# Talking through an antibody interface on RlpA

The target is the probable endolytic peptidoglycan transglycosylase RlpA from Hymenobacter.

Target sequence: MGACVTGRSPAPYTESGIGTYYADKFEGRPTASGTTYRSRQLTAAHKTLPFGTVVRVTNPRNGRSVEVTITDRGPHVKGRIIDLSKEAARRIGIFGQGMAPVELRVVRAAPSR

Starting antibody, HC then LC, each numbered sequentially along its own chain: VH: EVQLLQSGAELVRPGALVKLSCKASGFTINKYIIHWVKQRPEQGLEWFGWIVPIFGFAIYDPKFQGKASITADTSSNTAYLQLSSLTSEDTAVYYCAGNELGTNELPYWGQGTSVTVSS VL: DVLMTQTPLSLPVSLGDQASISCRSSQSLLTYYGENFLEWYLQKPGQSPKLLIYKASNRFSGVPDRFSGSGSGTDFTLKISRVEAEDLGVYYCFQNFRQLDTFGGGTKLEIK

The two are predicted to dock like this:
């Protein structure tokens, strides 16, 4: 169904699946976008969303959310939709679990450049 | 030894509801994603959803939202597909297929369950 | 949705011929790391599908080496170097990279 002719954007992108987070060994390594991974930053990897996209990631089990910027690519494993920075994983209560259900919503598109 | 065994054929009336099962043996479904695929008579394969049994959440093709309900019971090592408000469009063979968490390909397929919707 | 278009719809061959089946996706299946998330399945009459090729070019365990997959991005090919009677059936390409998994429409490999 096409967008309504009101000047408002279509519904934001959403996705549900498995979330994981970076292992400690990735601290300081370059990401696919050319940034450096810092576990204390609010960042994530996604298969296809443009670098710079901001997504809200929600843990449906506890209702906690965090906003992260997409800076990296992956994970390329069926069912896994996002790898969170360690700090983002802590904020939504999945740090220490290995993997957990998550829901994504794009809240700000990447800059057009 | 890894096996997905599906429940038997169903002959049902329009408007009815049917629940199909897909029982795993040789592995625990907690370590897998279970997919459901539809094949109408003499037509191609149509993927329409999967479930992650350990977390109990399912993802659907939007065309099947409200038609299909995918669940799993980890204690019985079984995934389920429930189809509601049946019409002739739902007459098909329904396959379950599985991939181990951490992989992408579907090496394990059930034998299929035939559902016939007849007046 | 990612549209998967297979050609030809039917491919008549003689035993021993080479066969070639094409699959085109409406969106790229190539990851940042250079992997293509495209699979090939064979469904023989009355049977469930069987996995042949994953990640565009890797043969699954037990698949004869006369099967080979190639291609990248949006264009993919399955080749059978010498068709045998056991190879007859319907071949499907399948993408599992994008948000929703999708099958191609199928290609029937049959004897002339």
């Amino acid at each position: 169904m096409g967008a309504c002719v009101t000047g408002r954007s279509p519904a934001p992108y959403t996705e549900s699946g498995i979330g994981t987070y970076y292992a400690d060994k990735f601290e300081g390594r370059p990401t696919a976008s050319g940034t450096t991974y810092r576990s204390r930053q609010l960042t994530a990897a996604h298969k296809t969303l443009p670098f710079g996209t901001v997504v809200r990631v929600t843990n449906p089990r506890n209702g906690r959310s965090v906003e992260v910027t997409i800076t990296d690519r992956g994970p390329h494993v069926k069912g896994r939709i996002i790898d969170l920075s360690k700090e983002a994983a802590r904020r939504i209560g999945i740090f220490g679990q290995g993997m957990a259900p998550v829901e994504l919503r794009v809240v700000r598109a990447a800059p057009s450049r | 030894e890894v096996q997905l065994l599906q429940s038997g054929a169903e002959l049902v009336r329009p408007g009815a509801l049917v629940k199909l099962s897909c029982k795993a043996s040789g592995f625990t479904i907690n370590k897998y994603i279970i997919h459901w695929v539809k094949q109408r008579p003499e037509q191609g394969l149509e993927w329409f959803g999967w479930i992650v049994p350990i977390f109990g959440f399912a993802i659907y093709d939007p065309k099947f939202q409200g038609k299909a309900s995918i669940t799993a019971d980890t204690s019985s090592n079984t995934a389920y597909l429930q189809l509601s408000s049946l019409t002739s469009e739902d007459t098909a063979v329904y396959y379950c297929a599985g991939n181990e968490l951490g992989t992408n390909e579907l090496p394990y397929w059930g034998q299929g369950t035939s559902v016939t919707v007849s007046s | 949705d990612v549209l998967m278009t297979q050609t030809p719809l039917s491919l008549p061959v003689s035993l021993g011929d080479q066969a070639s089946i094409s699959c085109r996706s409406s969106q790229s299946l190539l990851t940042y790391y250079g992997e293509n998330f495209l699979e090939w399945y064979l469904q023989k009459p009355g049977q469930s599908p069987k996995l042949l090729i994953y990640k565009a070019s890797n043969r699954f365990s037990g698949v004869p080496d006369r099967f080979s997959g190639s291609g990248s991005g949006t264009d993919f090919t399955l080749k059978i170097s010498r068709v045998e009677a056991e190879d007859l059936g319907v071949y499907y390409c399948f993408q599992n990279f994008r948000q929703l998994d999708t099958f191609g429409g199928g290609t029937k490999l049959e004897i002339k």

Every structure and every verdict on binding here was computed, and none was measured at the bench.

## CDR-H2 beside CDR-L1

The first variant paired HC V52A in CDR-H2 with LC T31S in CDR-L1. It was predicted to bind better than the starting design, and became the current lead. V52 had rested against target I18, and the smaller A52 made only slight contact there. LC residue 31 stayed against target H76 after its edit. Meanwhile HC W50 reached I18, HC N99 reached K78, and the backbone of HC N104 hydrogen-bonded to K78. Perhaps the smaller alanine left W50 more room, but the two edits came together and neither can take the credit.

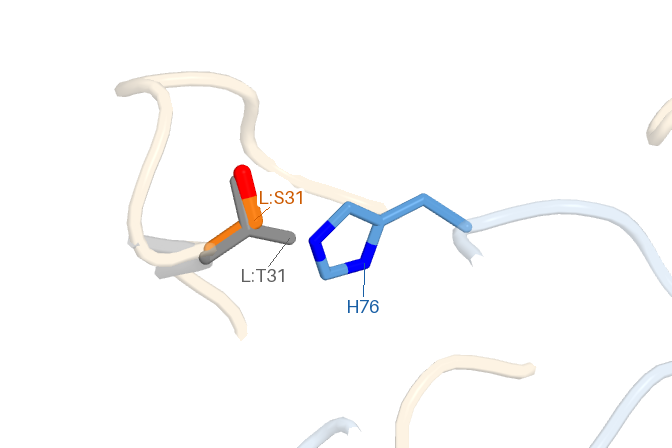
Close-up of LC T31S near target H76, with the old side chain in gray, the new one in orange and the target's residues in blue. The close-ups each come from a single predicted structure, whose polar contacts are dashed; the text counts only contacts that most of the models share.

Next came HC W50Q in CDR-H2 with HC N104Y in CDR-H3. The pair was predicted to diminish binding greatly, so the current lead stayed. In that lead, W50 covered target I18 and G79. The N104 side chain hydrogen-bonded to the backbones of H76 and K78, its own backbone bonded to K78, and it also lay against V77. The model could not settle on a placement for the variant, so its new contacts cannot be read. One likely factor is that glutamine lacks tryptophan's broad aromatic surface, though the N104Y edit may have cost as much.

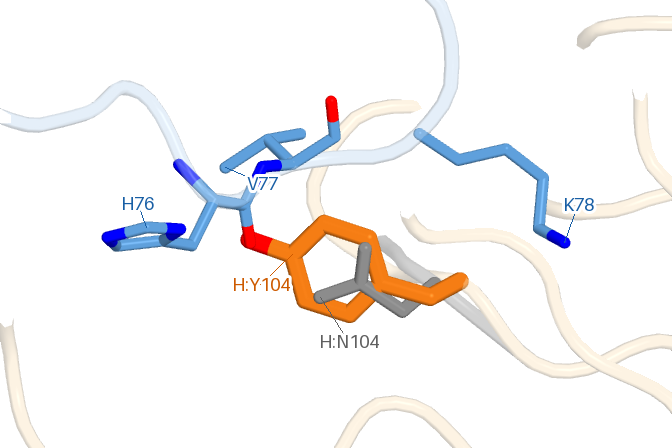
HC N104Y laid onto the earlier design's pose, with target residues H76, V77 and K78.

On the light chain, a variant joined Y32P in CDR-L1 to F94W in CDR-L3. The calculation strongly disfavored it, and the current lead held. LC Y32 had lain across target A32 and R73, while LC F94 made only marginal contact with K78. Again the model offered no reliable placement. Proline is much shorter than tyrosine, so a loss of reach toward A32 and R73 is a reasonable guess. F94W was never tested apart from it.

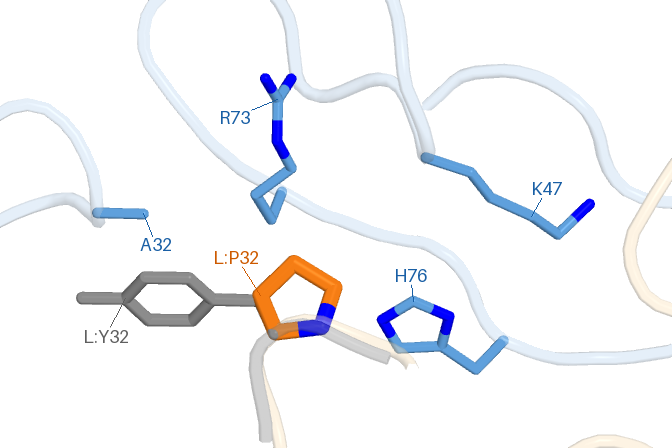
LC Y32P laid onto the earlier design's pose, with target residues A32, K47, R73 and H76.

Another variant put HC F57Y in CDR-H2 together with LC F37D in CDR-L1. It ranked far worse than the current lead, which was kept. HC F57 had nestled against target S16, G17 and P101, and LC F37 had covered H76. Neither new side chain could be placed with confidence. Both edits added polarity where an aromatic, nonpolar side chain had been, which may be the trouble, but this pair cannot say which one mattered more.

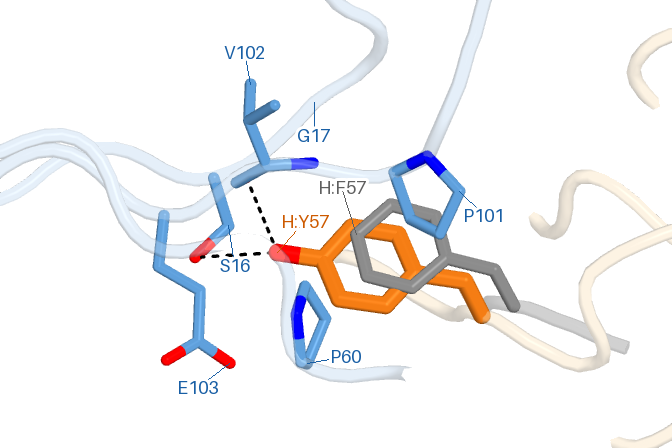
Close-up of HC F57Y, with target residues S16, G17, P60, P101, V102 and E103.

## CDR-H3 and its light-chain neighbours

Two acids came next: HC N104E in CDR-H3 and LC F97E in CDR-L3. On paper they looked sensible, since target K47 and K78 are both positively charged. The variant was nonetheless predicted to bind far worse, and the current lead stayed. E104 kept its backbone hydrogen bond to K78 but lost the side-chain bonds to the backbones of H76 and K78, along with the contact with V77. At LC 97, the ring had covered K47, T48 and H76; E97 offered one hydrogen bond to H76. LC E39 did form a salt bridge with K78, yet HC H35 let go of K78 and LC Y33 let go of H76. The new charge probably did not repay the lost nonpolar surface.

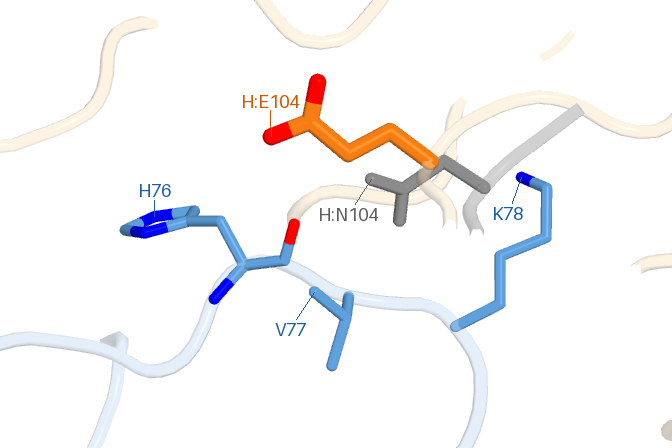
Close-up of HC N104E, with target residues H76, V77 and K78.

LC F37D then returned, this time beside HC T103Q in CDR-H3. The variant ranked worse than the current lead, and was dropped. HC residue 103 made only slight contact with target V77 and K78 before and after. D37 replaced an aromatic contact on H76 with a hydrogen bond. HC L101 gained M99, and LC E39 gained a salt bridge with K78, but LC Y33 left H76 and LC F97 left K47. Aspartate is small and offers little surface to H76, which may explain the loss.

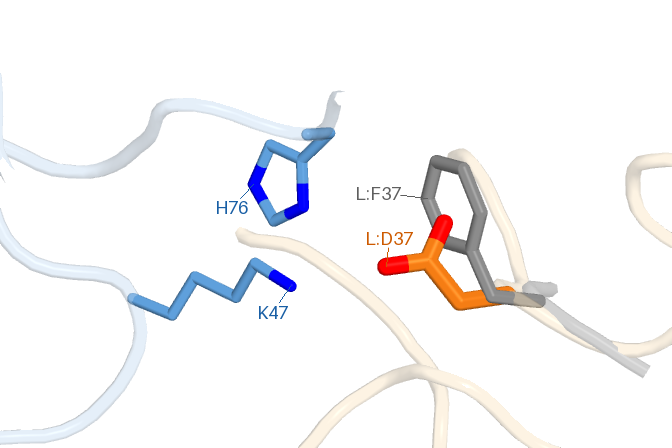
Close-up of LC F37D, with target residues K47 and H76.

The following variant carried HC I54V in CDR-H2 and LC Y32N in CDR-L1. It was predicted to diminish binding by a large margin, leaving the current lead in place. HC residue 54 brushed target R61 with either side chain. N32 kept R73 but lost A32, as expected of a shorter side chain. Losses spread further: HC W50 gave up I18, the HC N104 side chain gave up its bond to the K78 backbone, and LC F97 gave up T48.

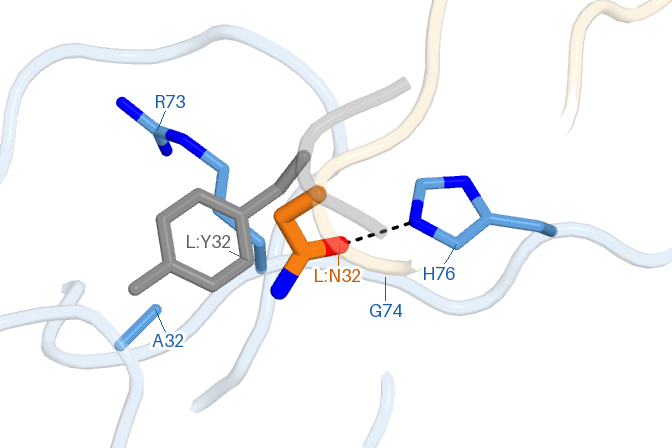
Close-up of LC Y32N, with target residues A32, R73, G74 and H76.

Within CDR-H3, a variant then combined HC G102V with HC L106E. The calculation put it about level with the current lead, which was retained. V102 grazed target V77, R80 and M99, adding only the last to what glycine had. L106 had been marginal to K78, and E106 had no lasting contact. Elsewhere HC L101 gained M99, LC Y32 gained a side-chain bond to the A32 backbone, and LC E39 gained its salt bridge with K78, while HC H35 and the HC N104 backbone lost K78. Gains and losses seem to have roughly cancelled.

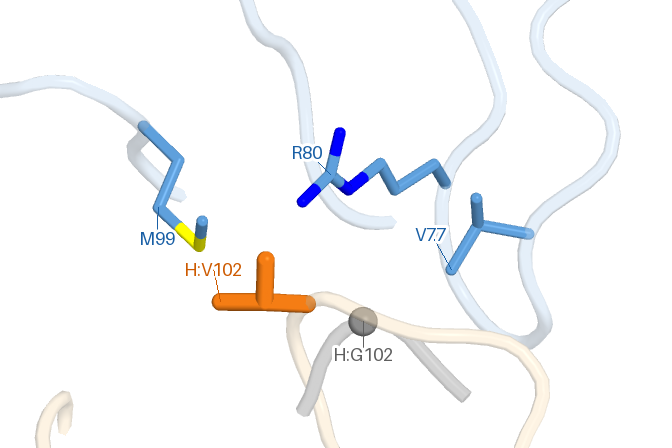
Close-up of HC G102V, with target residues V77, R80 and M99.

## CDR-H1 and the H76 side

HC I33L in CDR-H1 came with LC R98I in CDR-L3. This variant was favored by the calculation and became the current lead. I33 had touched target I18, K78 and G79 only lightly; L33 settled against K78. LC R98 had rested on T48, and I98 had no firm contact. The backbone of HC F55 gained a hydrogen bond to R61, though its side chain left I18. Removing a positive charge close to K47, the neighbour of T48, may have helped, but I33L could equally be responsible.

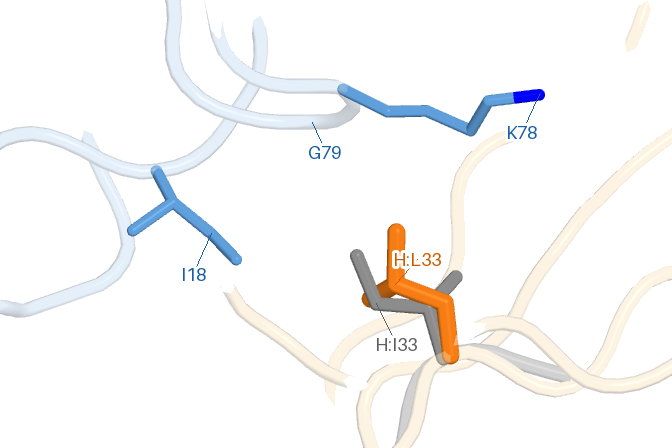
Close-up of HC I33L, with target residues I18, K78 and G79.

Onto that lead went HC I54L and LC S31Q. The variant was predicted to bind worse, and the lead was unchanged. L54 lost the slight contact with target R61 that I54 had made. Q31 still lay on H76, as S31 had, but LC F97 no longer did. The larger glutamine may have crowded the aromatic side chain out, though I54L was present too.

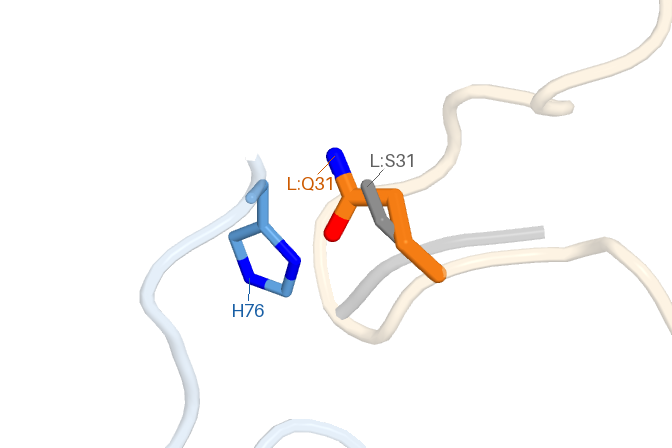
Close-up of LC S31Q, with target residue H76.

The next variant held HC N99S in CDR-H3 and LC Y33R in CDR-L1. It ranked worse, and the current lead stayed. The direct contacts looked almost untouched: residue 99 remained on target K78 and residue 33 on H76. The visible loss was LC F97's contact with H76. Arginine brings positive charge near R73 and gives up tyrosine's ring, either of which might weaken this corner.

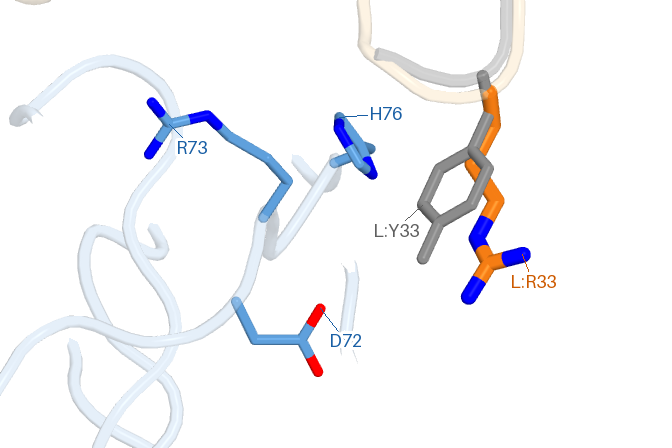
Close-up of LC Y33R, with target residues D72, R73 and H76.

Two neighbours in CDR-H3 changed together next, HC T103I and HC N104T. Binding was predicted to be far worse, and the variant was set aside. Residue 103 stayed marginal to target V77 and K78. T104, by contrast, merely grazed H76, V77 and K78, where N104 had made several hydrogen bonds. Threonine lacks asparagine's amide, a plausible reason for the drop.

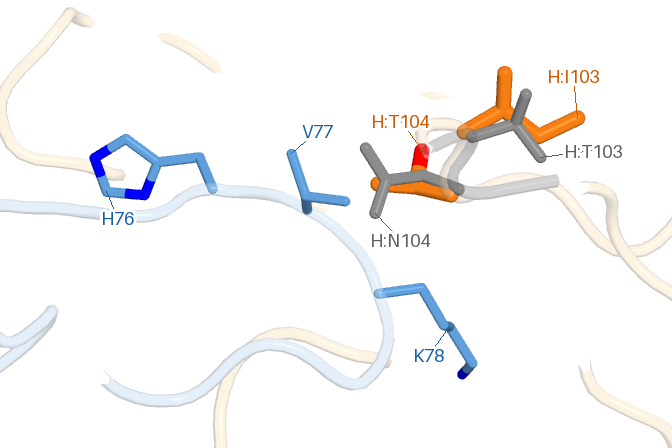
Close-up of HC N104T and HC T103I, with target residues H76, V77 and K78.

## CDR-H2 over I18 and P101

HC F57L was tried with HC K31Q, a CDR-H1 edit. The pair ranked worse than the current lead, which stayed. Residue 31 had no firm contact in either form. L57 kept target G17 and P101 but lost S16. HC F55 regained I18 and LC D101 formed a salt bridge with K78, yet HC W50 left I18 and the F55 backbone lost R61. Leucine's smaller, non-aromatic surface may have been the weakness here.

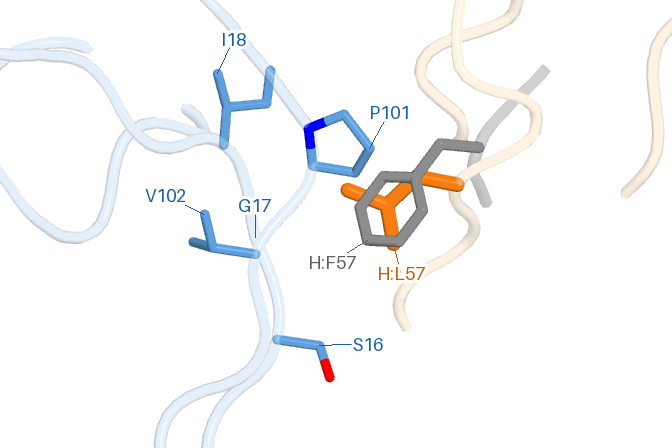
Close-up of HC F57L, with target residues S16, G17, I18, P101 and V102.

Two positions away, HC F55L was combined with LC L100P in CDR-L3. This variant was predicted to boost binding and became the current lead. L55 kept target M99, A100, P101 and the backbone bond to R61, and added I18. LC residue 100 had no firm contact before or after. HC F57 moved from S16 to I18, the LC F97 backbone bonded to K47, and LC D101 formed a salt bridge with K78. In exchange, HC N104 lost its hydrogen bonds to K78. A compact nonpolar side chain seems to suit the I18 and P101 surface, though L100P may have contributed.

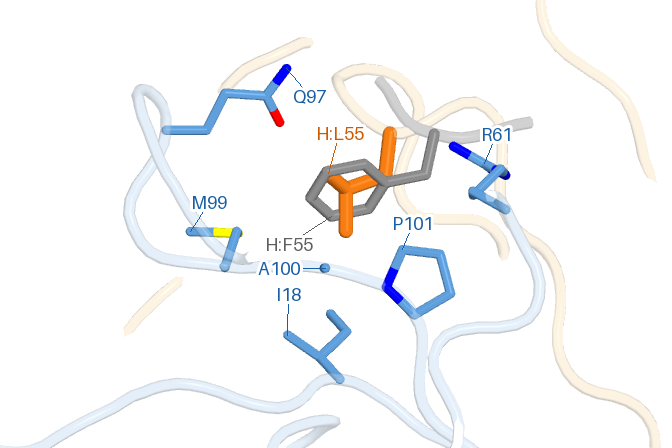
Close-up of HC F55L, with target residues I18, R61, Q97, M99, A100 and P101.

## CDR-L1 and CDR-L3, with the edge of CDR-H2

LC Y33R appeared again, now with LC D101W. The variant was strongly disfavored by the calculation, and the current lead held. Y33 had covered target H76, and D101 had paired its negative charge with K78. The model found no dependable placement for the replacements. Tryptophan carries no charge and cannot form that salt bridge, a likely part of the loss.

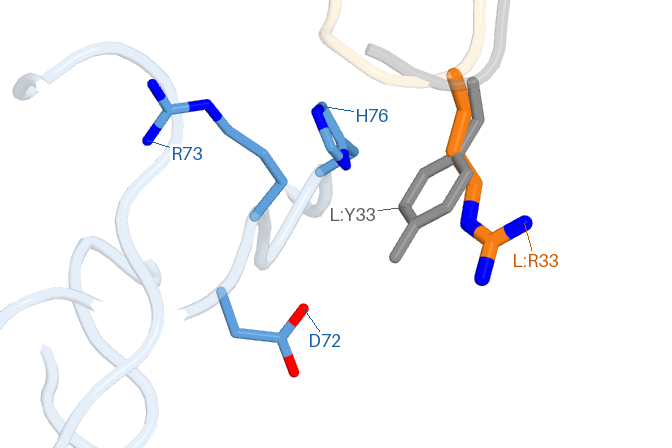
LC Y33R laid onto the earlier design's pose, with target residues D72, R73 and H76.

LC Y32R and LC N96W were then made together. The variant ranked about even with the current lead and was not carried forward. R32 kept both the side-chain bond to the target's A32 backbone and the contacts with A32 and R73. W96 spread over H76, V77 and K78, where N96 had been marginal. HC N104 regained its bonds to K78 but left V77, while HC H35 lost K78 and HC F57 lost I18. Arginine is long enough to cover the same ground as tyrosine, which may be why little changed.

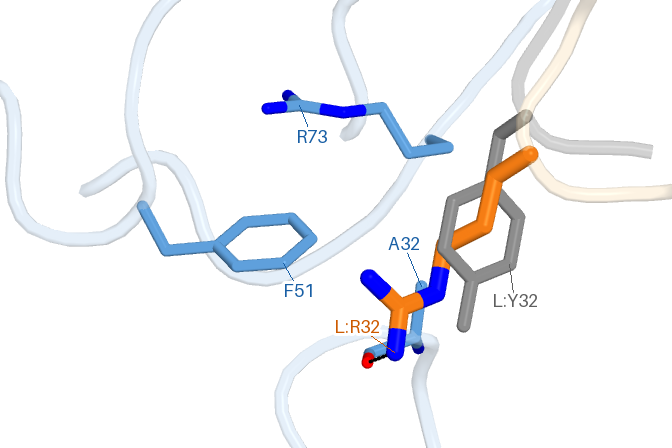
Close-up of LC Y32R, with target residues A32, F51 and R73.

HC I59L in CDR-H2 was paired with LC I98P in CDR-L3. The calculation saw no real difference, so the current lead stayed. Residue 59 lay on target S16 either way, and LC residue 98 went from slight contact with T48 to none. The HC N104 side chain regained the K78 backbone and LC F97 regained H76, but the F97 backbone lost K47. Swapping one nonpolar side chain for another of equal size probably asked little of the interface.

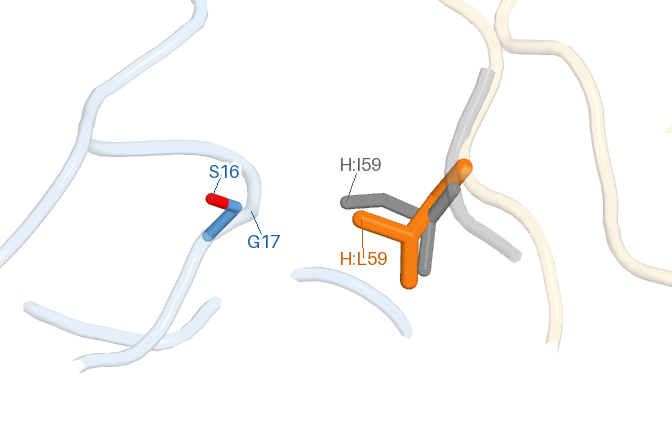
Close-up of HC I59L, with target residues S16 and G17.

## The design that came through

The overall best was the variant with HC F55L and LC L100P, built on the earlier gains. It carried HC I33L, V52A and F55L, and LC T31S, R98I and L100P, and was predicted to bind far better than the starting design.

Final antibody, HC then LC: VH: EVQLLQSGAELVRPGALVKLSCKASGFTINKYLIHWVKQRPEQGLEWFGWIAPILGFAIYDPKFQGKASITADTSSNTAYLQLSSLTSEDTAVYYCAGNELGTNELPYWGQGTSVTVSS VL: DVLMTQTPLSLPVSLGDQASISCRSSQSLLSYYGENFLEWYLQKPGQSPKLLIYKASNRFSGVPDRFSGSGSGTDFTLKISRVEAEDLGVYYCFQNFIQPDTFGGGTKLEIK

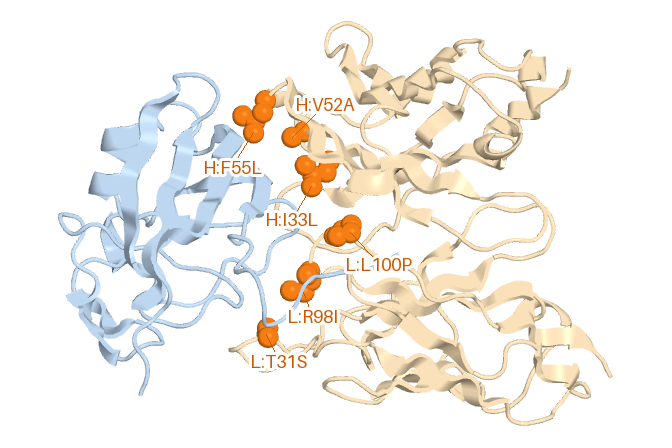
The whole final complex, with the target in pale blue, the binder in pale orange, and the side chains that differ from the start as orange spheres.

## What this target wants from a binder

The predictions favor a nonpolar CDR-H2 over target I18, G17 and P101. Leucine at HC 55 and phenylalanine at HC 57 look best there, with a small residue at HC 52 and tryptophan kept at HC 50. Both replacements of F57, tyrosine and leucine, ranked lower, though always in company.

At the centre, HC N104 deserves the most caution. Tyrosine, glutamate and threonine each came with a large predicted loss, always beside another edit. Keeping asparagine is the safer choice, even though its bonds to K78 came and went.

Around H76, the predictions favor aromatic side chains at LC 33, 37 and 97, with a small serine at LC 31. Y33R and F37D each fared badly with two different partners. LC 32 seems to need reach toward A32 and R73 more than a ring: arginine held level, while proline and asparagine sat in much weaker variants.

Charge needs care. An acid at LC 101 can pair with K78, but neither that bridge nor the one from LC E39 guaranteed a better ranking. An uncharged residue at LC 98 appears preferable to arginine. Above all, the predictions advise against trading nonpolar surface for a lone acid, even beside a lysine.